Nanobody design review: a PemK/MazF family toxin

The target is a PemK/MazF family toxin from a type II toxin-antitoxin system, possibly a single domain of it.

Target sequence: MYYNEGDVVYADILYMRHKGKKTERPTIIILEEKKETIIIAPISHKFKAGTYHLPLISPEEIVGKKLKYKVSFILIEETQEIERKFLRKKTQRRLKTSKFRQVLIFVRDAESIGKLKRLKGKSVFS

Starting nanobody (VHH): QVQLQESGGGLVQAGGSLRLSCAASGSISTDAIAGWYRQAPGKQREFVAISYKSITVEAGSVKGRFTISRDNAKNTVYLQMNSLEPEDTAVYYCNVQLAPRMYWGQGTQVTVSA

Co-folded model of the target and the binder:
Amino acid sequence: MYYNEGDVVYADILYMRHKGKKTERPTIIILEEKKETIIIAPISHKFKAGTYHLPLISPEEIVGKKLKYKVSFILIEETQEIERKFLRKKTQRRLKTSKFRQVLIFVRDAESIGKLKRLKGKSVFS
Amino acid sequence: QVQLQESGGGLVQAGGSLRLSCAASGSISTDAIAGWYRQAPGKQREFVAISYKSITVEAGSVKGRFTISRDNAKNTVYLQMNSLEPEDTAVYYCNVQLAPRMYWGQGTQVTVSA
Repeated sequence: MYYNEGDVVYADILYMRHKGKKTERPTIIILEEKKETIIIAPISHKFKAGTYHLPLISPEEIVGKKLKYKVSFILIEETQEIERKFLRKKTQRRLKTSKFRQVLIFVRDAESIGKLKRLKGKSVFS
Repeated sequence: QVQLQESGGGLVQAGGSLRLSCAASGSISTDAIAGWYRQAPGKQREFVAISYKSITVEAGSVKGRFTISRDNAKNTVYLQMNSLEPEDTAVYYCNVQLAPRMYWGQGTQVTVSA
């Protein structure tokens, strides 16, 4: 299955959790340049205090089918590398190009100030 | 770098109104995401309202009672709070997201008495 940067895809991920158990969540495809892995950022409909995140407004910032909630949150600090086998269902949605560029800027900013909790010591961009 | 200062909080009786202001120390781009969030004692900070370009969104919990607005000429974001209820009691925080930075104010207390 083809995935493009900015696509909204369900994936089994570690999410805000100490259980160590992966759960299926909507995610944004950030970077698809590695053979067996892909970098994603989770989306949540709930605000989480103390997290580095970016609001996502539907349908204004989405291409395709609108999200259930008018406002969701892209959890920038939860950006993570996952094995491609944990990608599940595409949602027939992607971020508008301008919104995806904003997401990339926030990921780079979070990286530069040490806010990428799941990618500490790893470069997201080369 | 932008510094944010909230004002307009205070004590009000249920059914009353307050208008919160958030003054920014620098220009706020129309591309900035401005918002209000609140935190009641013992609870997590929650979304209240967002303004972005021509779009405004208020949380369902404020049921059309709260209205966010902004005056870009004054670099100020407002929250008009009407029909206040005791459950609206919280510290209200202004947030401005100017890629690549996110700025928070220090908060203003709103207390709604029965």

The site combines a largely hydrophobic surface of strands and loops, including target Phe47, Pro55, Ile57 and Val71, with a loop bearing Glu60 and Glu61 and a helix bearing Ile105, Phe106 and Asp109. Numbering is sequential along each chain and follows no antibody scheme. All structures and binding effects are computed, not measured, and may be mistaken. Each mutant is made from the current lead, initially the starting nanobody, and compared with it.

1. I50R and R101P replace CDR2 Ile50, which touches target Pro55 and Val71, and CDR3 Arg101, which forms a salt bridge with target Asp109. The mutant is a poorer predicted binder and has no reliable pose. A charge in a hydrophobic patch or a proline constraining the loop could be responsible.

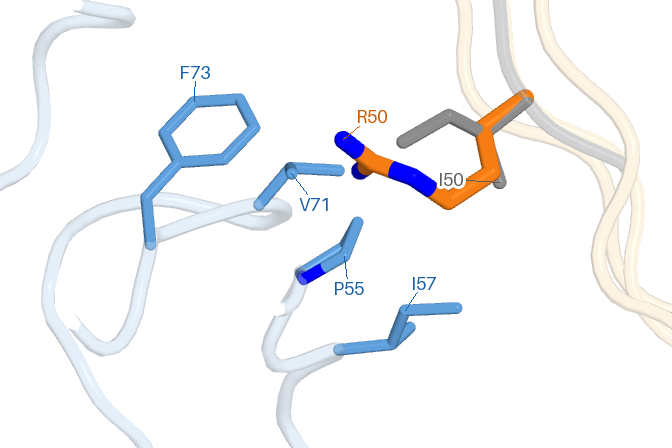
I50R laid onto the earlier pose, with the old side chain gray, the new one orange, and target Pro55, Ile57, Val71 and Phe73 blue. The close-ups each come from a single predicted structure, whose polar contacts are dashed; some don't hold up in repeat predictions, and the text doesn't count them.

2. R101E reverses the charge of the binder residue paired with target Asp109. Predicted affinity is about the same, and the lead stands. Glu101 makes no lasting contact, suggesting that the salt bridge contributes little.

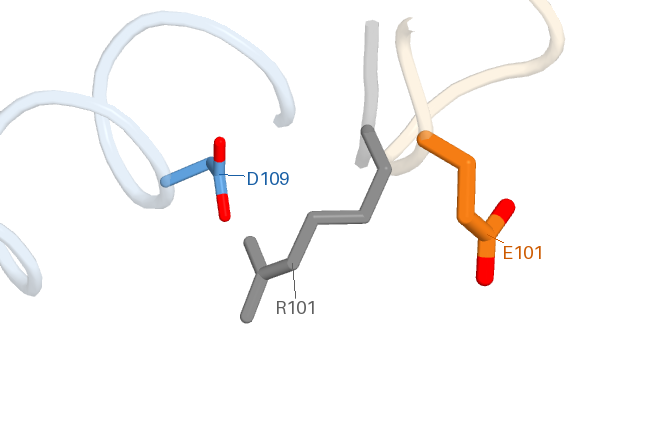
R101E beside target Asp109.

3. A34V and A99G alter CDR1 Ala34, which has no stable target contact, and CDR3 Ala99, which touches target Ile105 and Phe106. The mutant is roughly level by the score and is not kept. Val34 also lacks contacts, the Gly99 backbone hydrogen-bonds to target Tyr52, and the salt bridge disappears. Gains and losses may cancel.

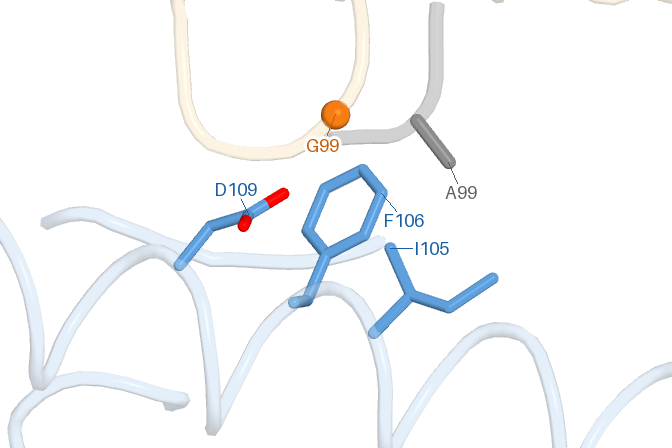
A99G with target Ile105, Phe106 and Asp109.

4. I50W enlarges the binder side chain resting against target Pro55 and Val71. Predicted affinity falls, and the nanobody cannot be placed with confidence. Tryptophan is hydrophobic but probably too bulky for this space.

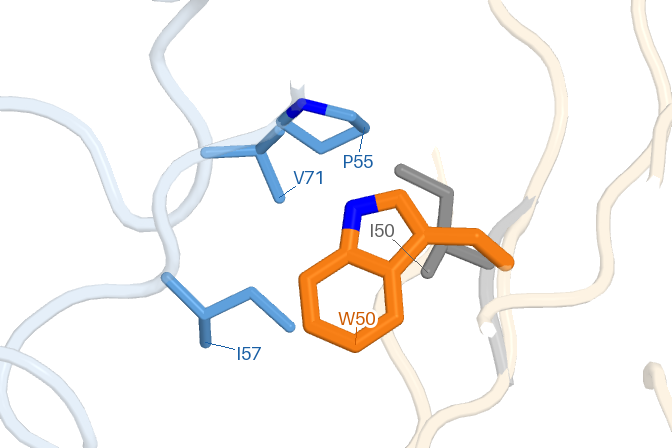
I50W laid onto the earlier pose, with target Pro55, Ile57 and Val71.

5. I55F and R101I change CDR2 Ile55, which contacts target Ile57 and Glu60, and the arginine paired with target Asp109. The result is a comparable predicted binder, so the lead stays. Phe55 keeps the same partners, Ile101 finds none, and contacts elsewhere are both gained and lost. The larger ring seems tolerated.

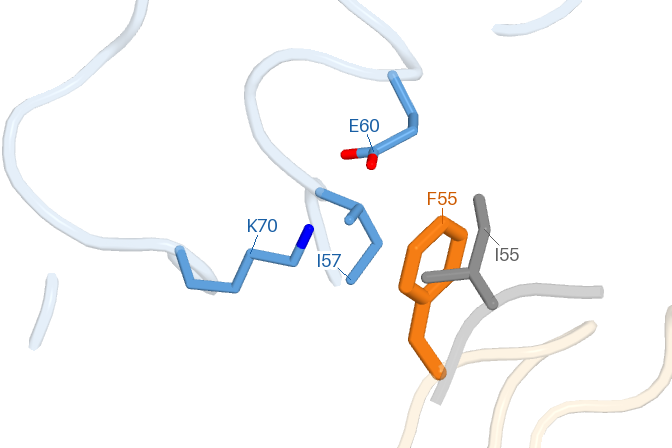
I55F with target Ile57, Glu60 and Lys70.

6. I50T puts a smaller, polar residue where the binder meets target Pro55 and Val71. The mutant is inferior by the score, and its pose is uncertain. Threonine keeps isoleucine's branching but offers less nonpolar surface. With the arginine and tryptophan results, this suggests that both size and hydrophobicity matter here.

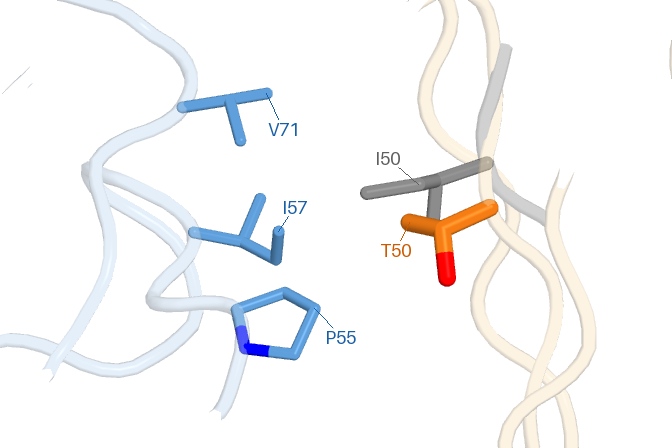
I50T with target Pro55, Ile57 and Val71.

7. A99S adds a hydroxyl to the binder alanine touching target Ile105 and Phe106. Predicted affinity hardly moves, and alanine is retained. Ser99 keeps only the contact with target Phe106, and the salt bridge is lost again. Several small residues appear acceptable here.

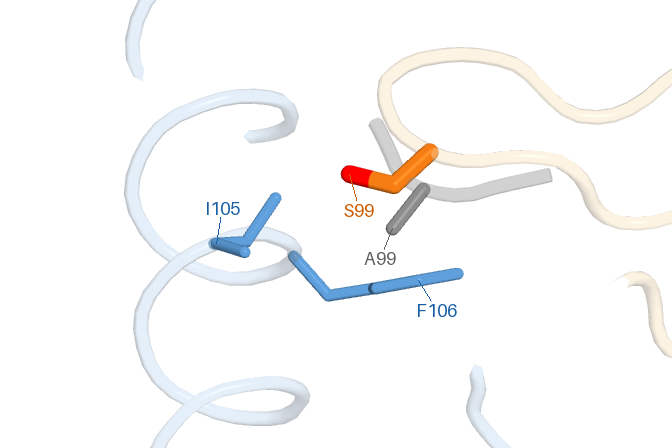
A99S beside target Ile105 and Phe106.

8. D31I replaces CDR1 Asp31, which has no persistent target contact. The mutant is a better predicted binder and becomes the current lead. Ile31 makes no steady contact either, but binder Arg101, Met102 and Trp104 now reach target Ile113, Phe106 and His53, respectively, while some other CDR3 contacts lapse. The effect may be indirect, and the contacts do not clearly explain it.

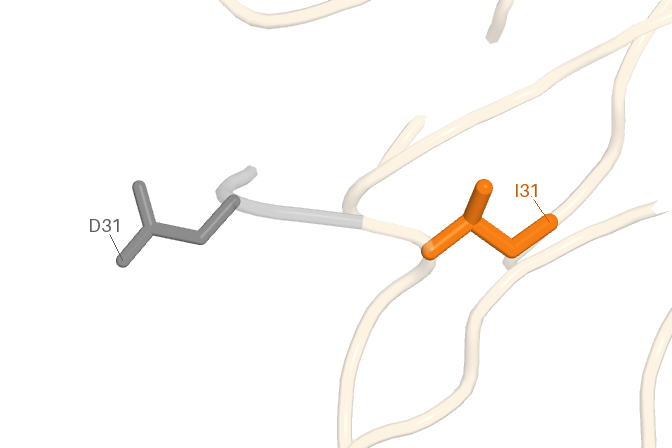
D31I with the old binder laid onto the new pose and no target residue near enough to draw.

9. I55V and P100V alter binder Ile55, which lies against target Ile57 and Glu60, and CDR3 Pro100, which grazes target Ile105, Phe106 and Asp109. Predicted affinity falls. Val55 loses both partners, Val100 only brushes target Ile105, and binder Phe47 leaves target Val71. Looser packing is a plausible cause, but neither substitution can be singled out.

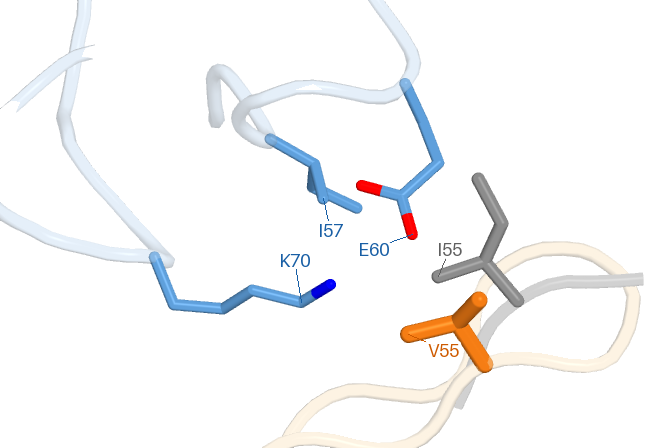
I55V with target Ile57, Glu60 and Lys70.

10. M102N replaces the CDR3 methionine touching target Phe106 with a shorter, polar residue. The mutant is a far poorer predicted binder, with no dependable pose. An amide probably cannot replace methionine's nonpolar contact with the aromatic ring.

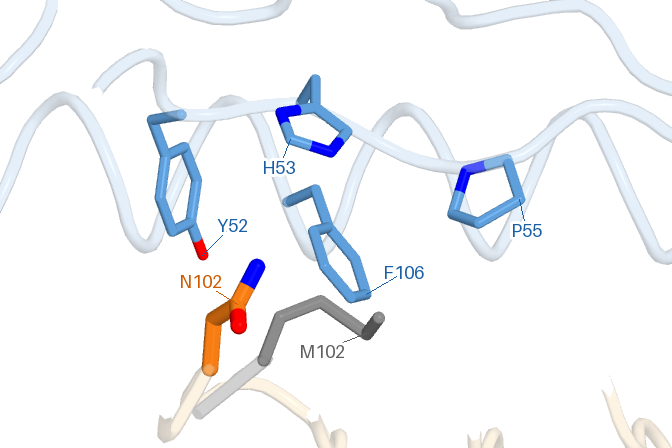
M102N with target Tyr52, His53, Pro55 and Phe106.

11. Q97V and P100V change CDR3 Gln97, which contacts target Phe106, and Pro100, which skims the target helix. Predicted affinity rises, and both substitutions join D31I in the current lead. Val97 sits against target Phe106 and Val100 against target Ile105. Binder Met102 gains target Leu54, and binder Trp104 hydrogen-bonds to the backbone of target Thr51. The valines probably suit the helix's hydrophobic face, although their separate contributions are unknown.

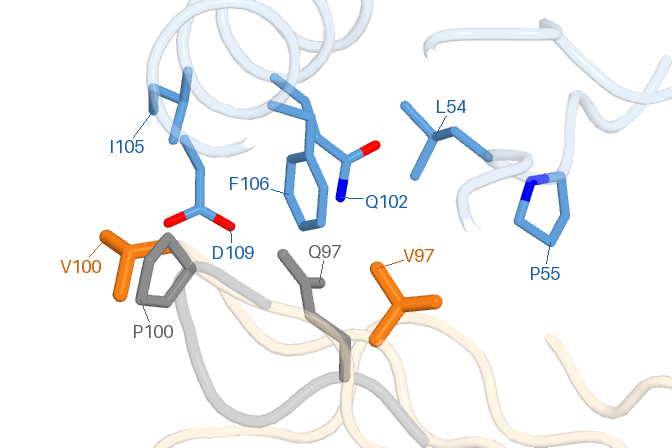
Q97V and P100V with target Leu54, Pro55, Ile105 and Phe106.

12. I33T and I55V shrink CDR1 Ile33, which touches target Pro55, and binder Ile55, which now touches only target Glu60. The mutant is about equal by the score and is set aside. Both contacts persist, so the smaller residues seem able to do similar work in this background.

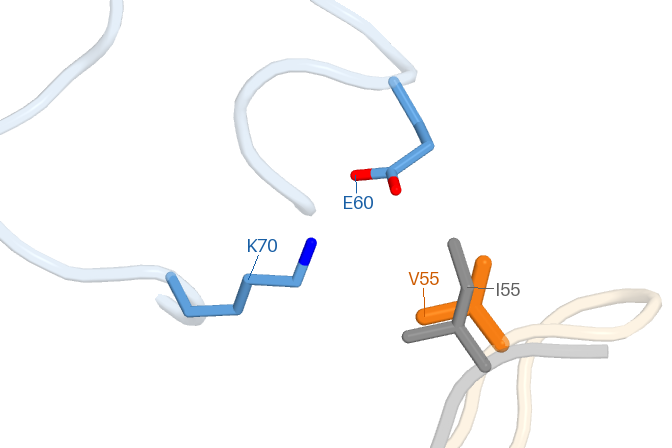
I55V beside target Glu60 and Lys70.

13. M102N recurs in a lead whose methionine contacts target Tyr52, Leu54 and Phe106. The mutant is inferior by the score. Asn102 keeps target Tyr52 and hydrogen-bonds to the backbone of target His53, but loses the other two partners, while binder Trp104 releases target Thr51. The new bond apparently does not repay the lost packing.

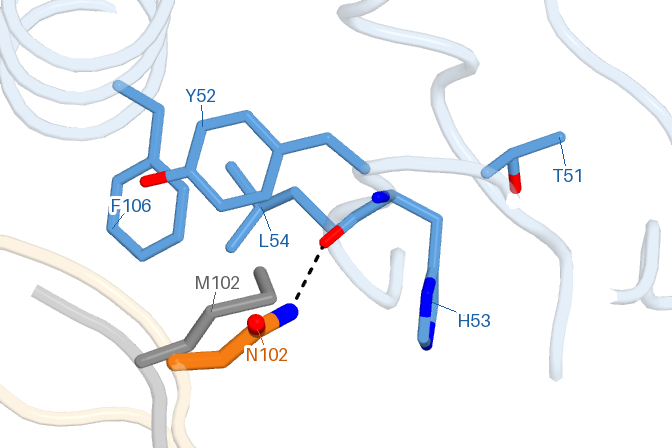
M102N with target Thr51, Tyr52, His53, Leu54 and Phe106.

14. M102L puts a branched hydrophobic residue at the binder position touching target Tyr52, Leu54 and Phe106. Predicted affinity falls sharply, and no trustworthy pose emerges. Since both leucine and asparagine fare worse, methionine's length and flexibility probably matter alongside its nonpolar character.

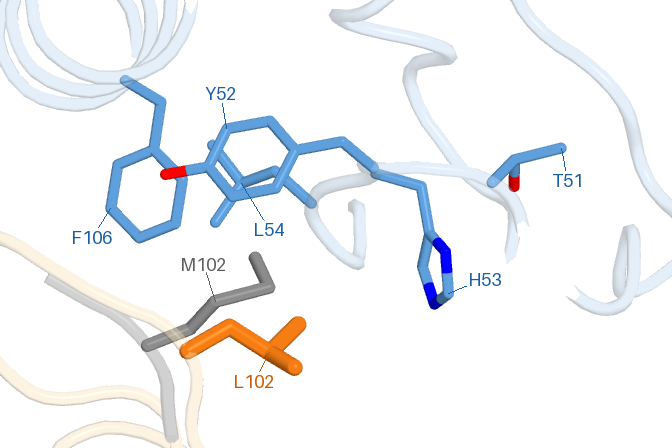
M102L with target Tyr52, Leu54 and Phe106.

15. I33T and V97W replace binder Ile33, next to target Pro55, and binder Val97, next to target Phe106. The pair gives a poorer predicted binder. Thr33 scarcely reaches target Pro55. Trp97 spreads across target His53, Leu54, Pro55 and Phe106 and hydrogen-bonds to the His53 backbone, but binder Met102 loses target Leu54. The large ring may crowd its neighbors, although its effect is not isolated.

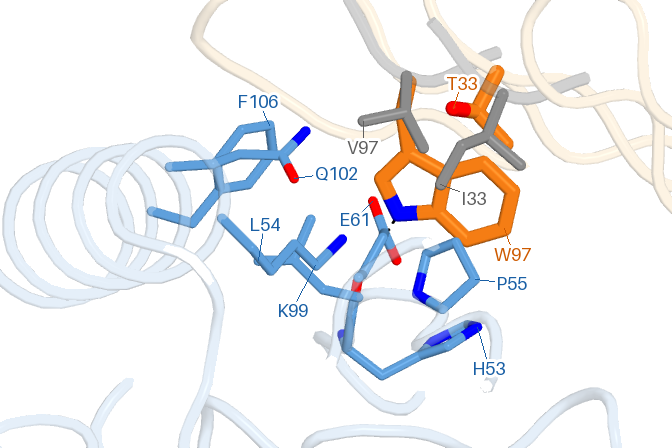
V97W and I33T with target His53, Leu54, Pro55 and Phe106.

16. I33Y places an aromatic residue at the CDR1 position touching target Pro55. The mutant is superior by the score and becomes the current lead. Tyr33 lies against target Pro55, Ile57, Glu61 and Gln102 and hydrogen-bonds to target Glu61, Lys99 and Gln102. Binder Ile50 also gains target Ile57. Tyrosine likely suits this boundary because its ring covers nonpolar surface while its hydroxyl reaches the polar rim.

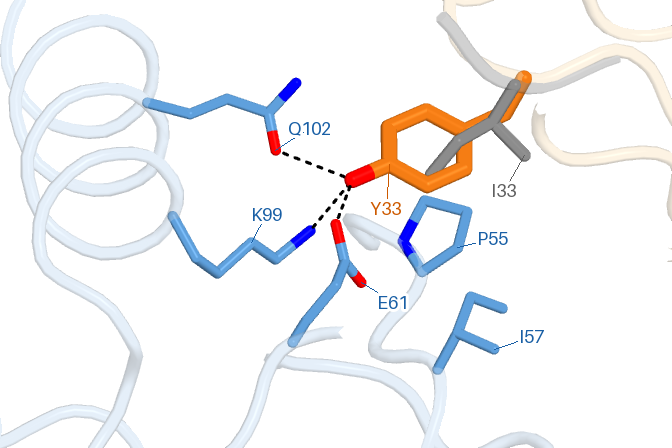
I33Y with target Pro55, Ile57, Glu61, Lys99 and Gln102.

17. Y33M replaces the binder tyrosine that covers target Pro55 and Ile57 and bonds to that rim. Predicted affinity falls, so tyrosine stays. Met33 keeps those two hydrophobic partners but makes no hydrogen bonds, supporting the inference that nonpolar contact alone does not account for tyrosine's advantage.

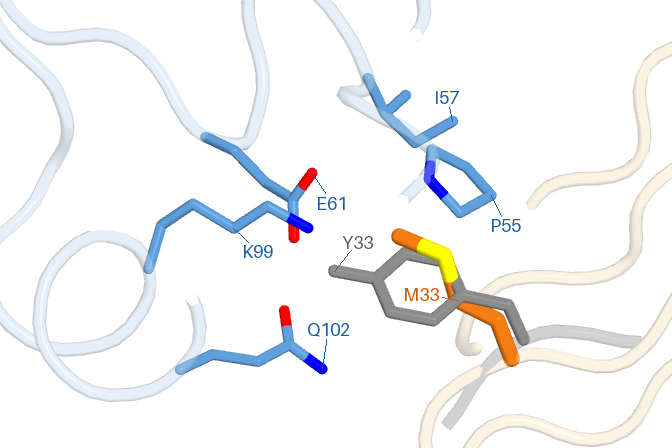
Y33M with target Pro55, Ile57, Glu61, Lys99 and Gln102.

The best design is mutant 16, carrying D31I, I33Y, Q97V and P100V. It is a far better predicted binder than the starting nanobody, and its interface is modelled with confidence.

Final sequence: QVQLQESGGGLVQAGGSLRLSCAASGSISTIAYAGWYRQAPGKQREFVAISYKSITVEAGSVKGRFTISRDNAKNTVYLQMNSLEPEDTAVYYCNVVLAVRMYWGQGTQVTVSA

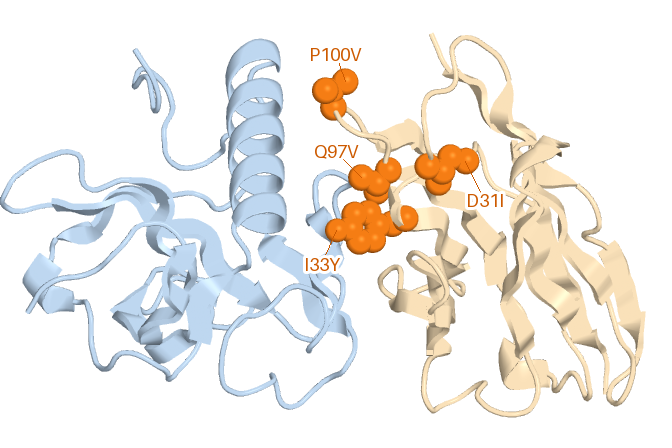
The final complex, with the target pale blue, the binder pale orange and the side chains that differ from the start as orange spheres.

For this target, the predictions favor closely fitted hydrophobic contacts with hydrogen bonds at their edge. The clearest binder preferences are tyrosine at 33, spanning target Pro55 and the polar rim; isoleucine at 50, against target Pro55 and Ile57; and flexible methionine at 102, among target Tyr52, Leu54 and Phe106. Valines at 97 and 100 are favored as a pair against the helix, and Ile31 helps without direct contact. Framework Tyr37, Arg45, Phe47 and Trp104 together cover target Phe47, Val71 and Phe73, but are untested by substitution.

Binder positions 99 and 101 appear more tolerant, the salt bridge to target Asp109 looks dispensable, and position 55 gives mixed results in double mutants. The predictions argue against polar or bulky residues at 50, asparagine or leucine at 102, giving up tyrosine at 33 and, less certainly, a charge at 50 or a large ring at 97.